Student: A histidine sits among small alanines on a helix of our target, the bacterial damage-inducible protein DinB. How does a nanobody fit around it?

Target sequence: MGWCMTTTMSDRFRVWYDYERDCNAKTMTMLESVPRQRRAEPDYPRACAKFAHMVAARWMWLHRLGGIDDRPETRDWVPGDGTVDEIRPHVQRVEAAWSEYLSGVSDDQLARSLEWVGPDGTRRRWAIEELLVQVFGHAWYHRGQIATLVADLGGQAIDTDYIFWSRPEVVG

Starting nanobody, numbered sequentially along the chain: EVQLVESGGGLVQAGGSLRLSCVASGIRVAYFDFAWYRQPPGNERDWVATIDIDRTLYADSVKGRFTVSRDNAKNTLYLQMNSLEPEDTATYYCWDNLLEIWGQGTLVTVSS

Folding the sequences together gives this model.
């Protein structure tokens, strides 16, 4: 589909989330492409752990944003040495919760701020718009790491660049 | 229920070493981001070190002397403290950054 950029920030995040869901599916596919005999190597559970971390981070950010009322419970976390099959239902649940939140988000809400303590111990304040950029943009960071680990383990890295998902119109 | 339990504190002479442990339950340390903080007597808590899924960060006051690590099989975080100084005297706390949960703390006293 030739996608035309929307004019509102809330619509842009809804479109970005469709891309994020496509990327999650591709991430599961590339983790599954690692040959079974290579999955005992330490880099394989490390790659799976990076993906499971995304699930935990997405739940906690959604709670901080007010998109869910109750703090996530133990059952919302991915099990210990989880396989892709164990991770998949947790991805599905967190994606559904984020879709619900984003369906109702407005530009006025995006302009509001939250405070949080960063990894260096410093208290920070951001607009929710900035937090969403961080939450979704941080996933690119980890997907790059996962793709590299998958390739090194003899799997098939899958390209998750936005341009290939967005399919811009060919001209000329 | 998620809990973080610190241990390994005690009295140590300046120049000495100590390793603190933080045992997690209810979560897997492999999937979460953690930090060590310390509260010197009569002062506020200060950030010491962070370990996330990919990287470590250290306060300038402890760089080169302290090392944070994790053992996923034991579901435990460590803070290795070397070249201890009296200024390192504090109650040390383990912190889960995603869940915003503190441990109970363990006291380290560095004598001159």
């Amino acid at each position: 589909m030739g996608w035309c950029m929307t004019t509102t920030m809330s619509d842009r995040f809804r479109v970005w989330y469709d891309y994020e869901r496509d990327c999650n599916a591709k991430t599961m596919t590339m983790l599954e492409s690692v040959p079974r005999q290579r999955r005992a190597e330490p880099d394989y559970p490390r790659a799976c752990a990076k993906f499971a971390h995304m699930v935990a981070a997405r739940w906690m950010w959604l709670h901080r944003l007010g998109g869910i009322d109750d703090r996530p419970e133990t059952r919302d976390w991915v099990p210990g040495d989880g396989t892709v099959d164990e991770i998949r239902p947790h991805v599905q649940r967190v994606e559904a919760a984020w879709s619900e939140y984003l369906s109702g988000v407005s530009d006025d809400q995006l302009a509001r701020s939250l405070e949080w303590v960063g990894p260096d111990g410093t208290r920070r304040r951001w607009a929710i718009e900035e937090l969403l950029v961080q939450v979704f943009g941080h996933a690119w960071y980890h997907r790059g790491q996962i793709a590299t680990l998958v390739a090194d383990l003899g799997g098939q890295a899958i390209d998750t660049d936005y341009i290939f998902w967005s399919r811009p119109e060919v001209v000329g | 229920e998620v809990q973080l339990v610190e241990s390994g504190g005690g009295l140590v002479q300046a120049g000495g070493s100590l390793r603190l442990s933080c045992v997690a339950s209810g979560i897997r340390v492999a999937y979460f981001d953690f930090a060590w903080y310390r509260q010197p007597p009569g002062n506020e808590r200060d950030w010491v070190a962070t370990i996330d899924i990919d990287r470590t960060l250290y306060a300038d006051s402890v760089k080169g002397r302290f090392t944070v690590s994790r053992d996923n099989a034991k579901n435990t975080l460590y803070l290795q403290m070397n070249s201890l100084e009296p200024e390192d005297t504090a109650t040390y706390y383990c912190w889960d950054n995603l869940l915003e949960i503190w441990g109970q703390g363990t006291l380290v006293t560095v004598s001159s």

Tutor: Its three CDR loops meet the target's helices and nearby loops. All structures and outcomes here are computed, with nothing measured experimentally. Each step is compared with the parent, the best design so far, which changes only when a variant ranks higher.

Student: What does R55K do? Binder R55, in CDR2, only grazes target P119.

Tutor: The ranking is essentially unchanged. Lysine finds no lasting contact, suggesting a peripheral position.

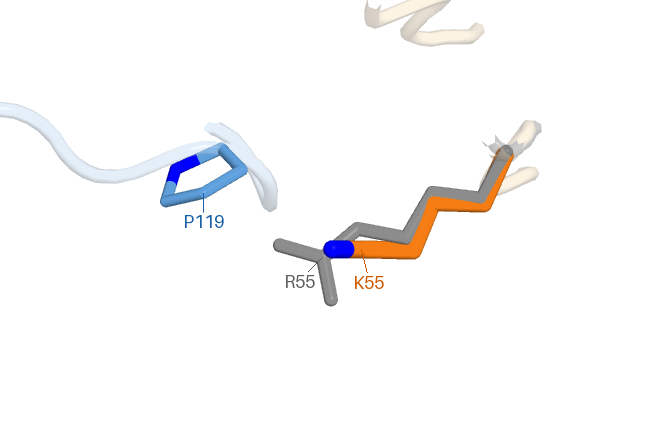
R55K near target P119, with the old side chain gray, the new one orange and target residues blue. Only one of the repeated predictions is pictured each time, with dashes for its possible hydrogen bonds; the text goes by what most predictions agree on, which may be fewer bonds.

Student: In CDR3, E100 forms a salt bridge with target R64. What about E100Y?

Tutor: It is disfavored by the calculation. Tyrosine lies against R64, but that probably cannot replace the attraction between opposite charges.

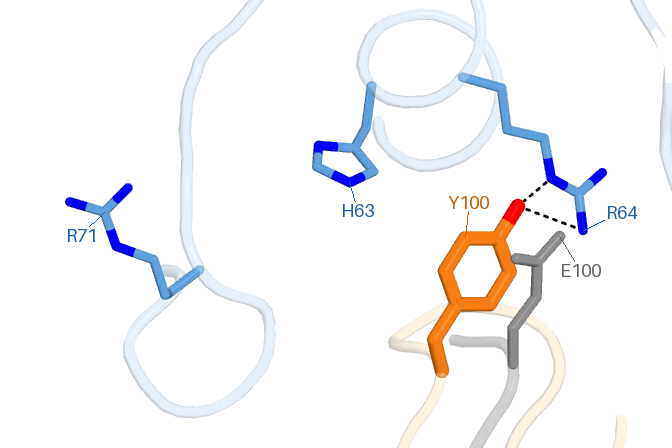
E100Y beside target H63, R64 and R71.

Student: And G26F/Y31I, in CDR1? G26 skims target T74. Y31 contacts target A49, A52, V78 and P79, and hydrogen-bonds to H53 and the G80 backbone.

Tutor: This pair is expected to enhance affinity and becomes the parent. I31 keeps the bond from its backbone to target H53 and nestles against A52 and H53, while F26 has no stable partner. A compact hydrophobic group may suit this helix, though neither substitution is tested alone.

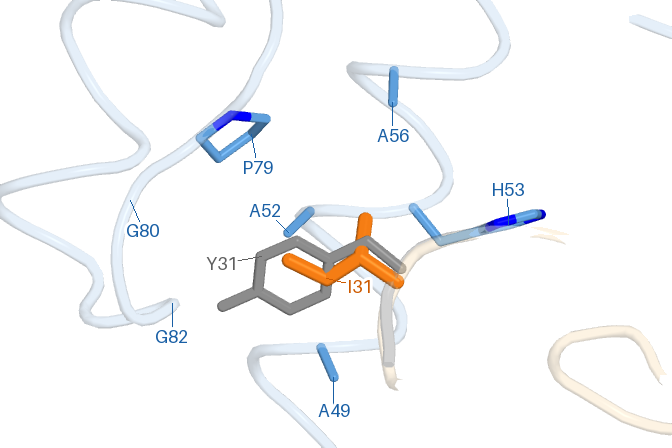
Y31I among target A49, A52, H53 and P79.

Student: I31L/T50I changes that isoleucine and binder T50, which rests on target P119 and hydrogen-bonds to its backbone. How does it fare?

Tutor: It ranks far lower. L31 trades packing against target H53 for A49 and P79. I50 contacts target P119 and D120 but lacks the hydroxyl for the bond. Either change could be responsible, and new hydrogen bonds from binder Y37 do not compensate.

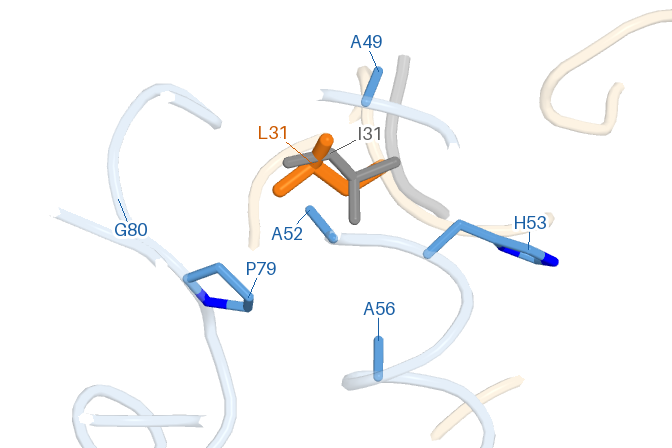
I31L with target A49, A52, H53 and P79.

Student: Binder N97 bonds through its backbone to target R64. What happens with N97L?

Tutor: The calculation favors it, so it is carried forward. Leucine retains the bond and also reaches target P119. Covering that nonpolar ring plausibly explains the gain.

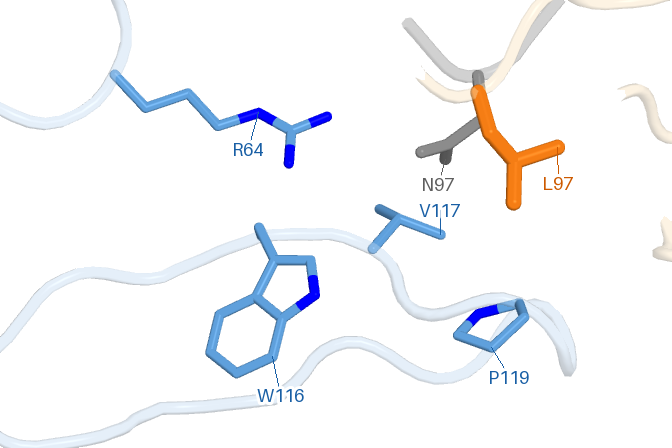
N97L near target R64 and P119.

Student: How about R28K/L98I? Binder R28 brushes target D81, and L98 sits against target A56, A57 and M60.

Tutor: It ranks about level, so the parent stays. K28 bonds to the target's D81 backbone, and I98 exchanges target A57 for W77, while binder L97 loses its bond to R64. Gains and losses may cancel.

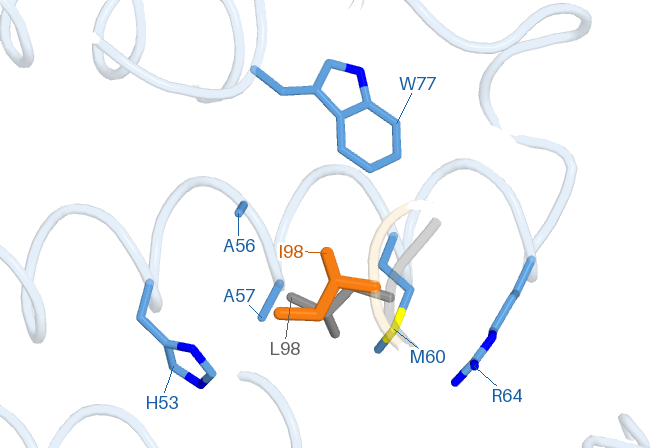
L98I among target A56, A57, M60 and W77.

Student: F26N/R28K/F32W alters two marginal contacts, with target T74 and D81, plus binder F32, which leans on target A56 and V78. What follows?

Tutor: This step is expected to reduce affinity. N26 remains marginal, K28 meets target G80, and W32 contacts target W77 and V78 but leaves A56. Binder E100 also loses its salt bridge. The larger ring may fit poorly, though its effect is not isolated.

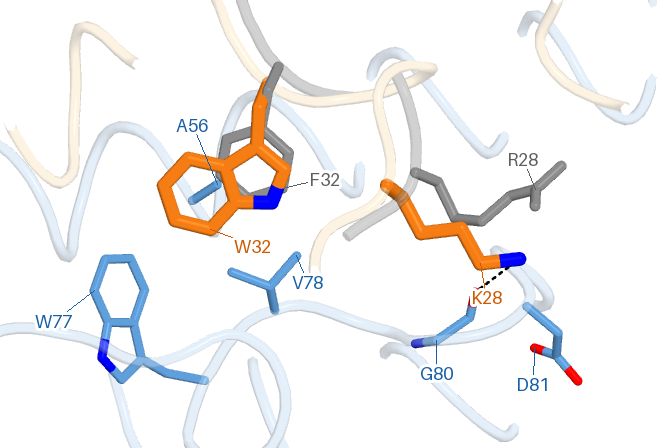
F32W and R28K with target A56, W77, V78 and G80.

Student: What of D33Q/D54H/E100D? Binder D33 hardly reaches target H53, while D54 and E100 form salt bridges with target K50 and R64.

Tutor: It is strongly disfavored by the calculation. Q33 meets target P119 and H54 meets target Y141, but both bridges vanish. D100 keeps the charge yet has no steady partner, so aspartate is probably too short there.

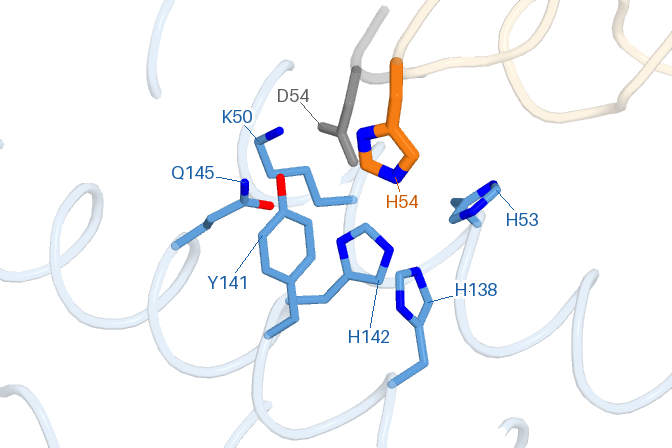
D54H near target K50, Y141 and Q145.

Student: And F32A alone, removing the ring that contacts target A56 and V78?

Tutor: That ranks lower. Alanine makes no persistent contact, although binder I31 picks up V78. The phenyl ring apparently fills space that a methyl group cannot.

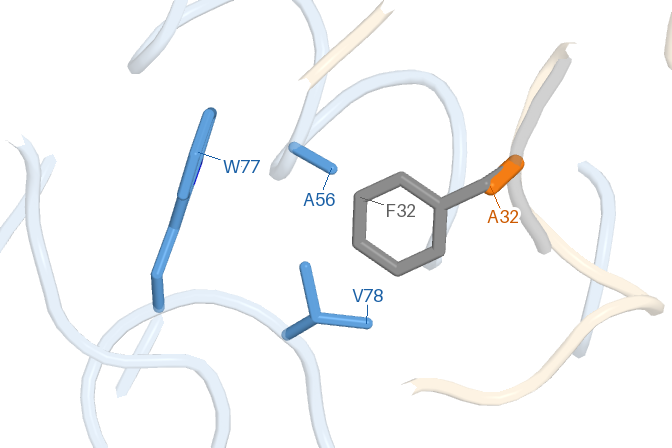
F32A beside target A56, W77 and V78.

Student: Consider I53V/L97R/L99T. Binder I53 touches target K50 and H53. L97 and L99 cover target P119 and W77, with their backbones bonded to R64 and R71.

Tutor: The calculation disfavors it. Both backbone bonds survive and R97 still reaches P119, but V53 loses K50 and T99 loses W77. Reduced packing by the smaller side chains is one likely cause.

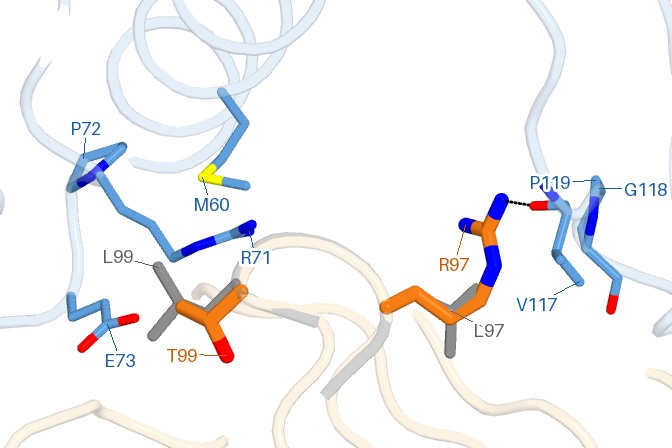
L97R and L99T with target M60, R71 and P119.

Student: What about A30L/D54N/I101M? Binder A30 and I101 just graze target A49 and R71, while D54 pairs with target K50.

Tutor: It is expected to reduce affinity sharply. L30 gains target V78, P79 and G80, but binder I31 and F32 lose some packing, and M101 holds no contact. N54 hydrogen-bonds to K50 without the charge pairing. Both the missing charge and a disturbed CDR1 could matter.

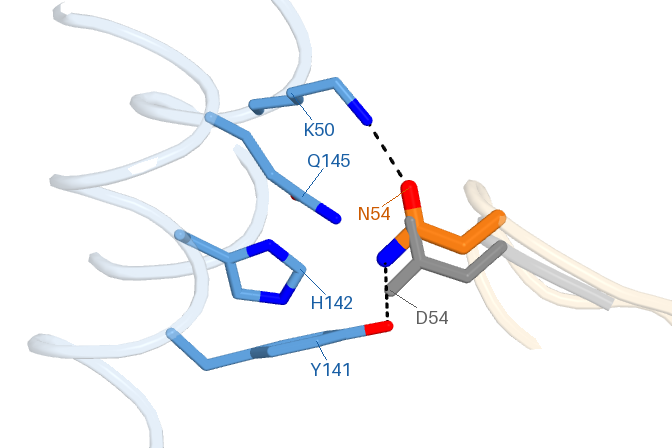
D54N among target K50, Y141, H142 and Q145.

Student: And I31Y/T50L/D54Q? In this parent, I31 lies against target A49, A52 and H53, T50 bonds to target P119, and D54 bridges to target K50.

Tutor: The variant ranks much lower. Y31 shifts to target R46 and A49, L50 touches P119 without bonding, and Q54 merely skims target Y141. Polar links to H53, P119 and K50 disappear together, which probably explains the drop without singling out one substitution.

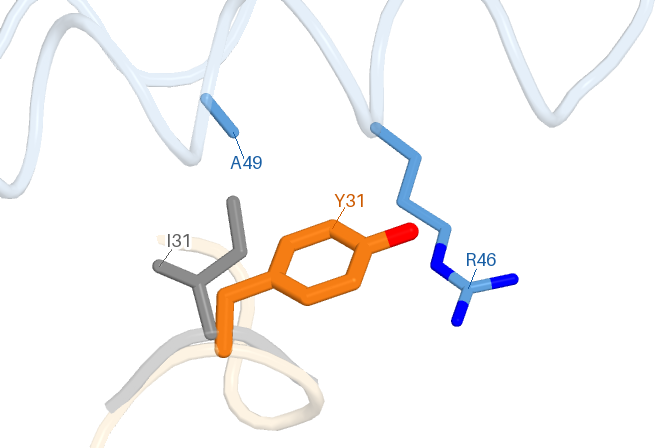
I31Y near target R46 and A49, with the old binder laid onto the new pose.

Student: What does R28K do by itself, given that arginine's faint contact with target D81?

Tutor: Predicted affinity is about the same. Lysine only brushes target G80 and D81, so the two basic residues seem interchangeable here.

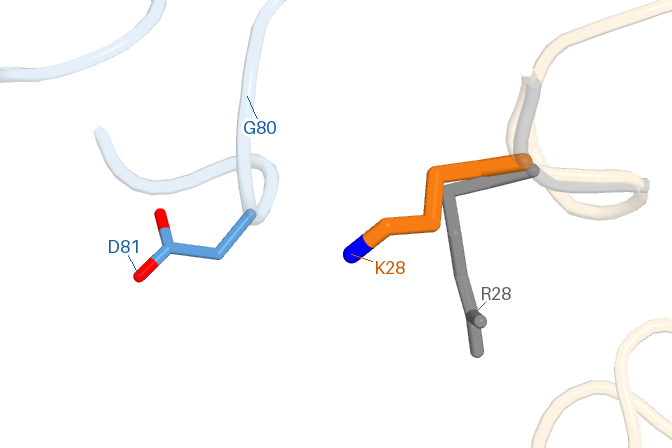
R28K beside target G80 and D81.

Student: R28K/I31Y/L97N adds two reversions, where I31 meets the target's H53 helix and L97 covers target P119. How does that compare?

Tutor: The calculation disfavors it heavily. K28 stays marginal. Y31 bonds to the target's G82 backbone but loses the packing against H53, and N97 leaves P119, although both keep their backbone bonds. Since R28K alone is neutral, the reversions probably account for the loss.

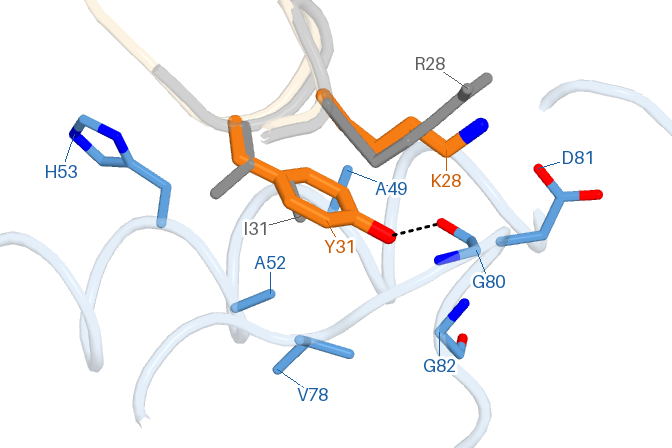
I31Y and R28K with target A49, A52, H53, G80 and G82.

Student: What about D52T/R55S/L98I? Binder D52 and R55 have no stable partners, and L98 contacts target A56, A57 and M60.

Tutor: It ranks higher and becomes the parent. T52 and S55 still lack partners, while I98 rests on M60 and bonds through its backbone to target R64. Binder I53 gains target H142, and D54 gains a hydrogen bond to target Y141. CDR2 may settle differently, but the contacts do not reveal which substitution helps.

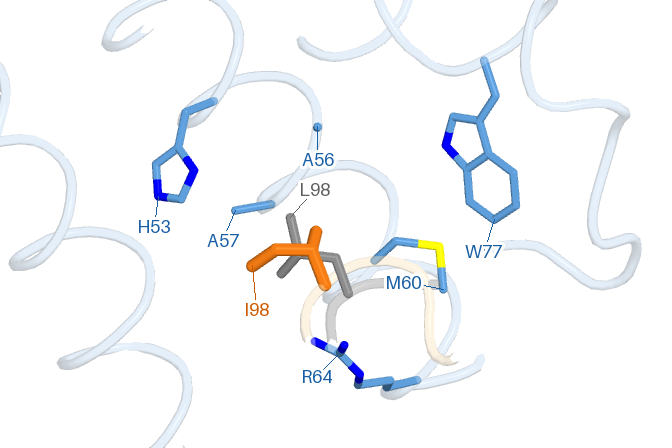
L98I near target A56, A57, M60 and R64.

Student: And I31E/I98L/L99V? Binder I31 contacts target A49, A52 and H53, while I98 and L99 share target M60.

Tutor: A large reduction in affinity is expected. E31 hydrogen-bonds to target W77 but stops packing against H53. L98 regains target A57 and loses the R64 bond, and V99 moves from M60 to target E73. Placing a charge beside alanines may be costly, though all three could contribute.

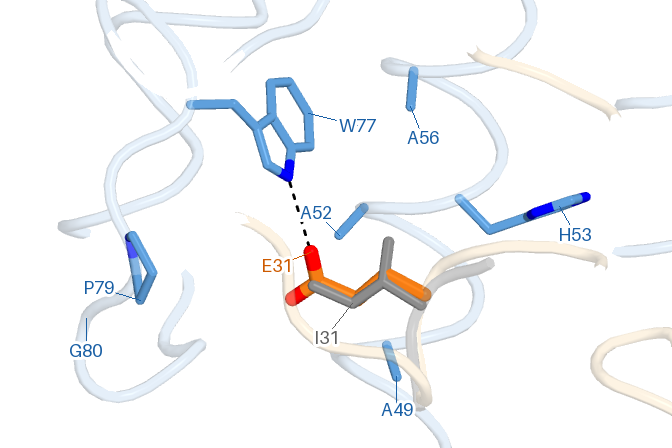
I31E among target A49, A52, H53 and W77.

Student: Which design ranks highest overall?

Tutor: The one carrying G26F/Y31I/D52T/R55S/N97L/L98I. It ranks far above the start, and its interface is predicted with confidence.

Final sequence: EVQLVESGGGLVQAGGSLRLSCVASFIRVAIFDFAWYRQPPGNERDWVATITIDSTLYADSVKGRFTVSRDNAKNTLYLQMNSLEPEDTATYYCWDLILEIWGQGTLVTVSS

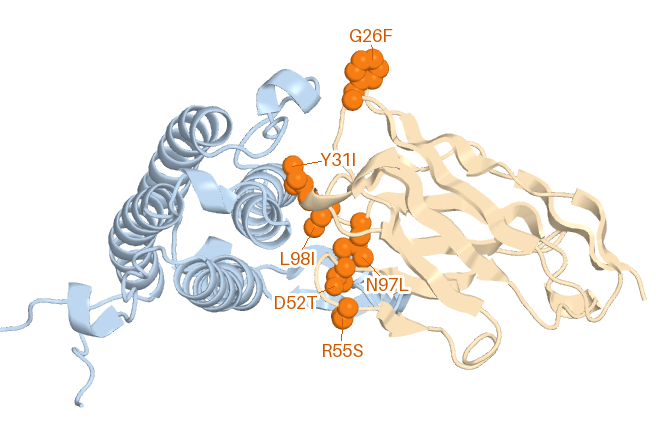
The final complex, with the target pale blue, the binder pale orange and side chains that differ from the start as orange spheres.

Student: So what does this target want from a binder?

Tutor: The predictions favor fitted hydrophobic side chains: isoleucine at 31 against target A49, A52 and H53, phenylalanine at 32 against target A56 and V78, and leucine at 97 over target P119. Binder I53 covers target K50, H53 and H142, while binder I98 and L99 meet target M60.

They also favor keeping three polar anchors: binder D54 paired with target K50, E100 with target R64, and T50 bonded to the target's P119 backbone. Binder positions 28 and 55 appear more tolerant.

Designs rank lower when they remove those acids or that hydroxyl, shorten E100, resize F32, trim I53 and L99, or replace I31. Single substitutions support the preferences at 32, 97 and 100, while the other preferences are inferred from combined changes.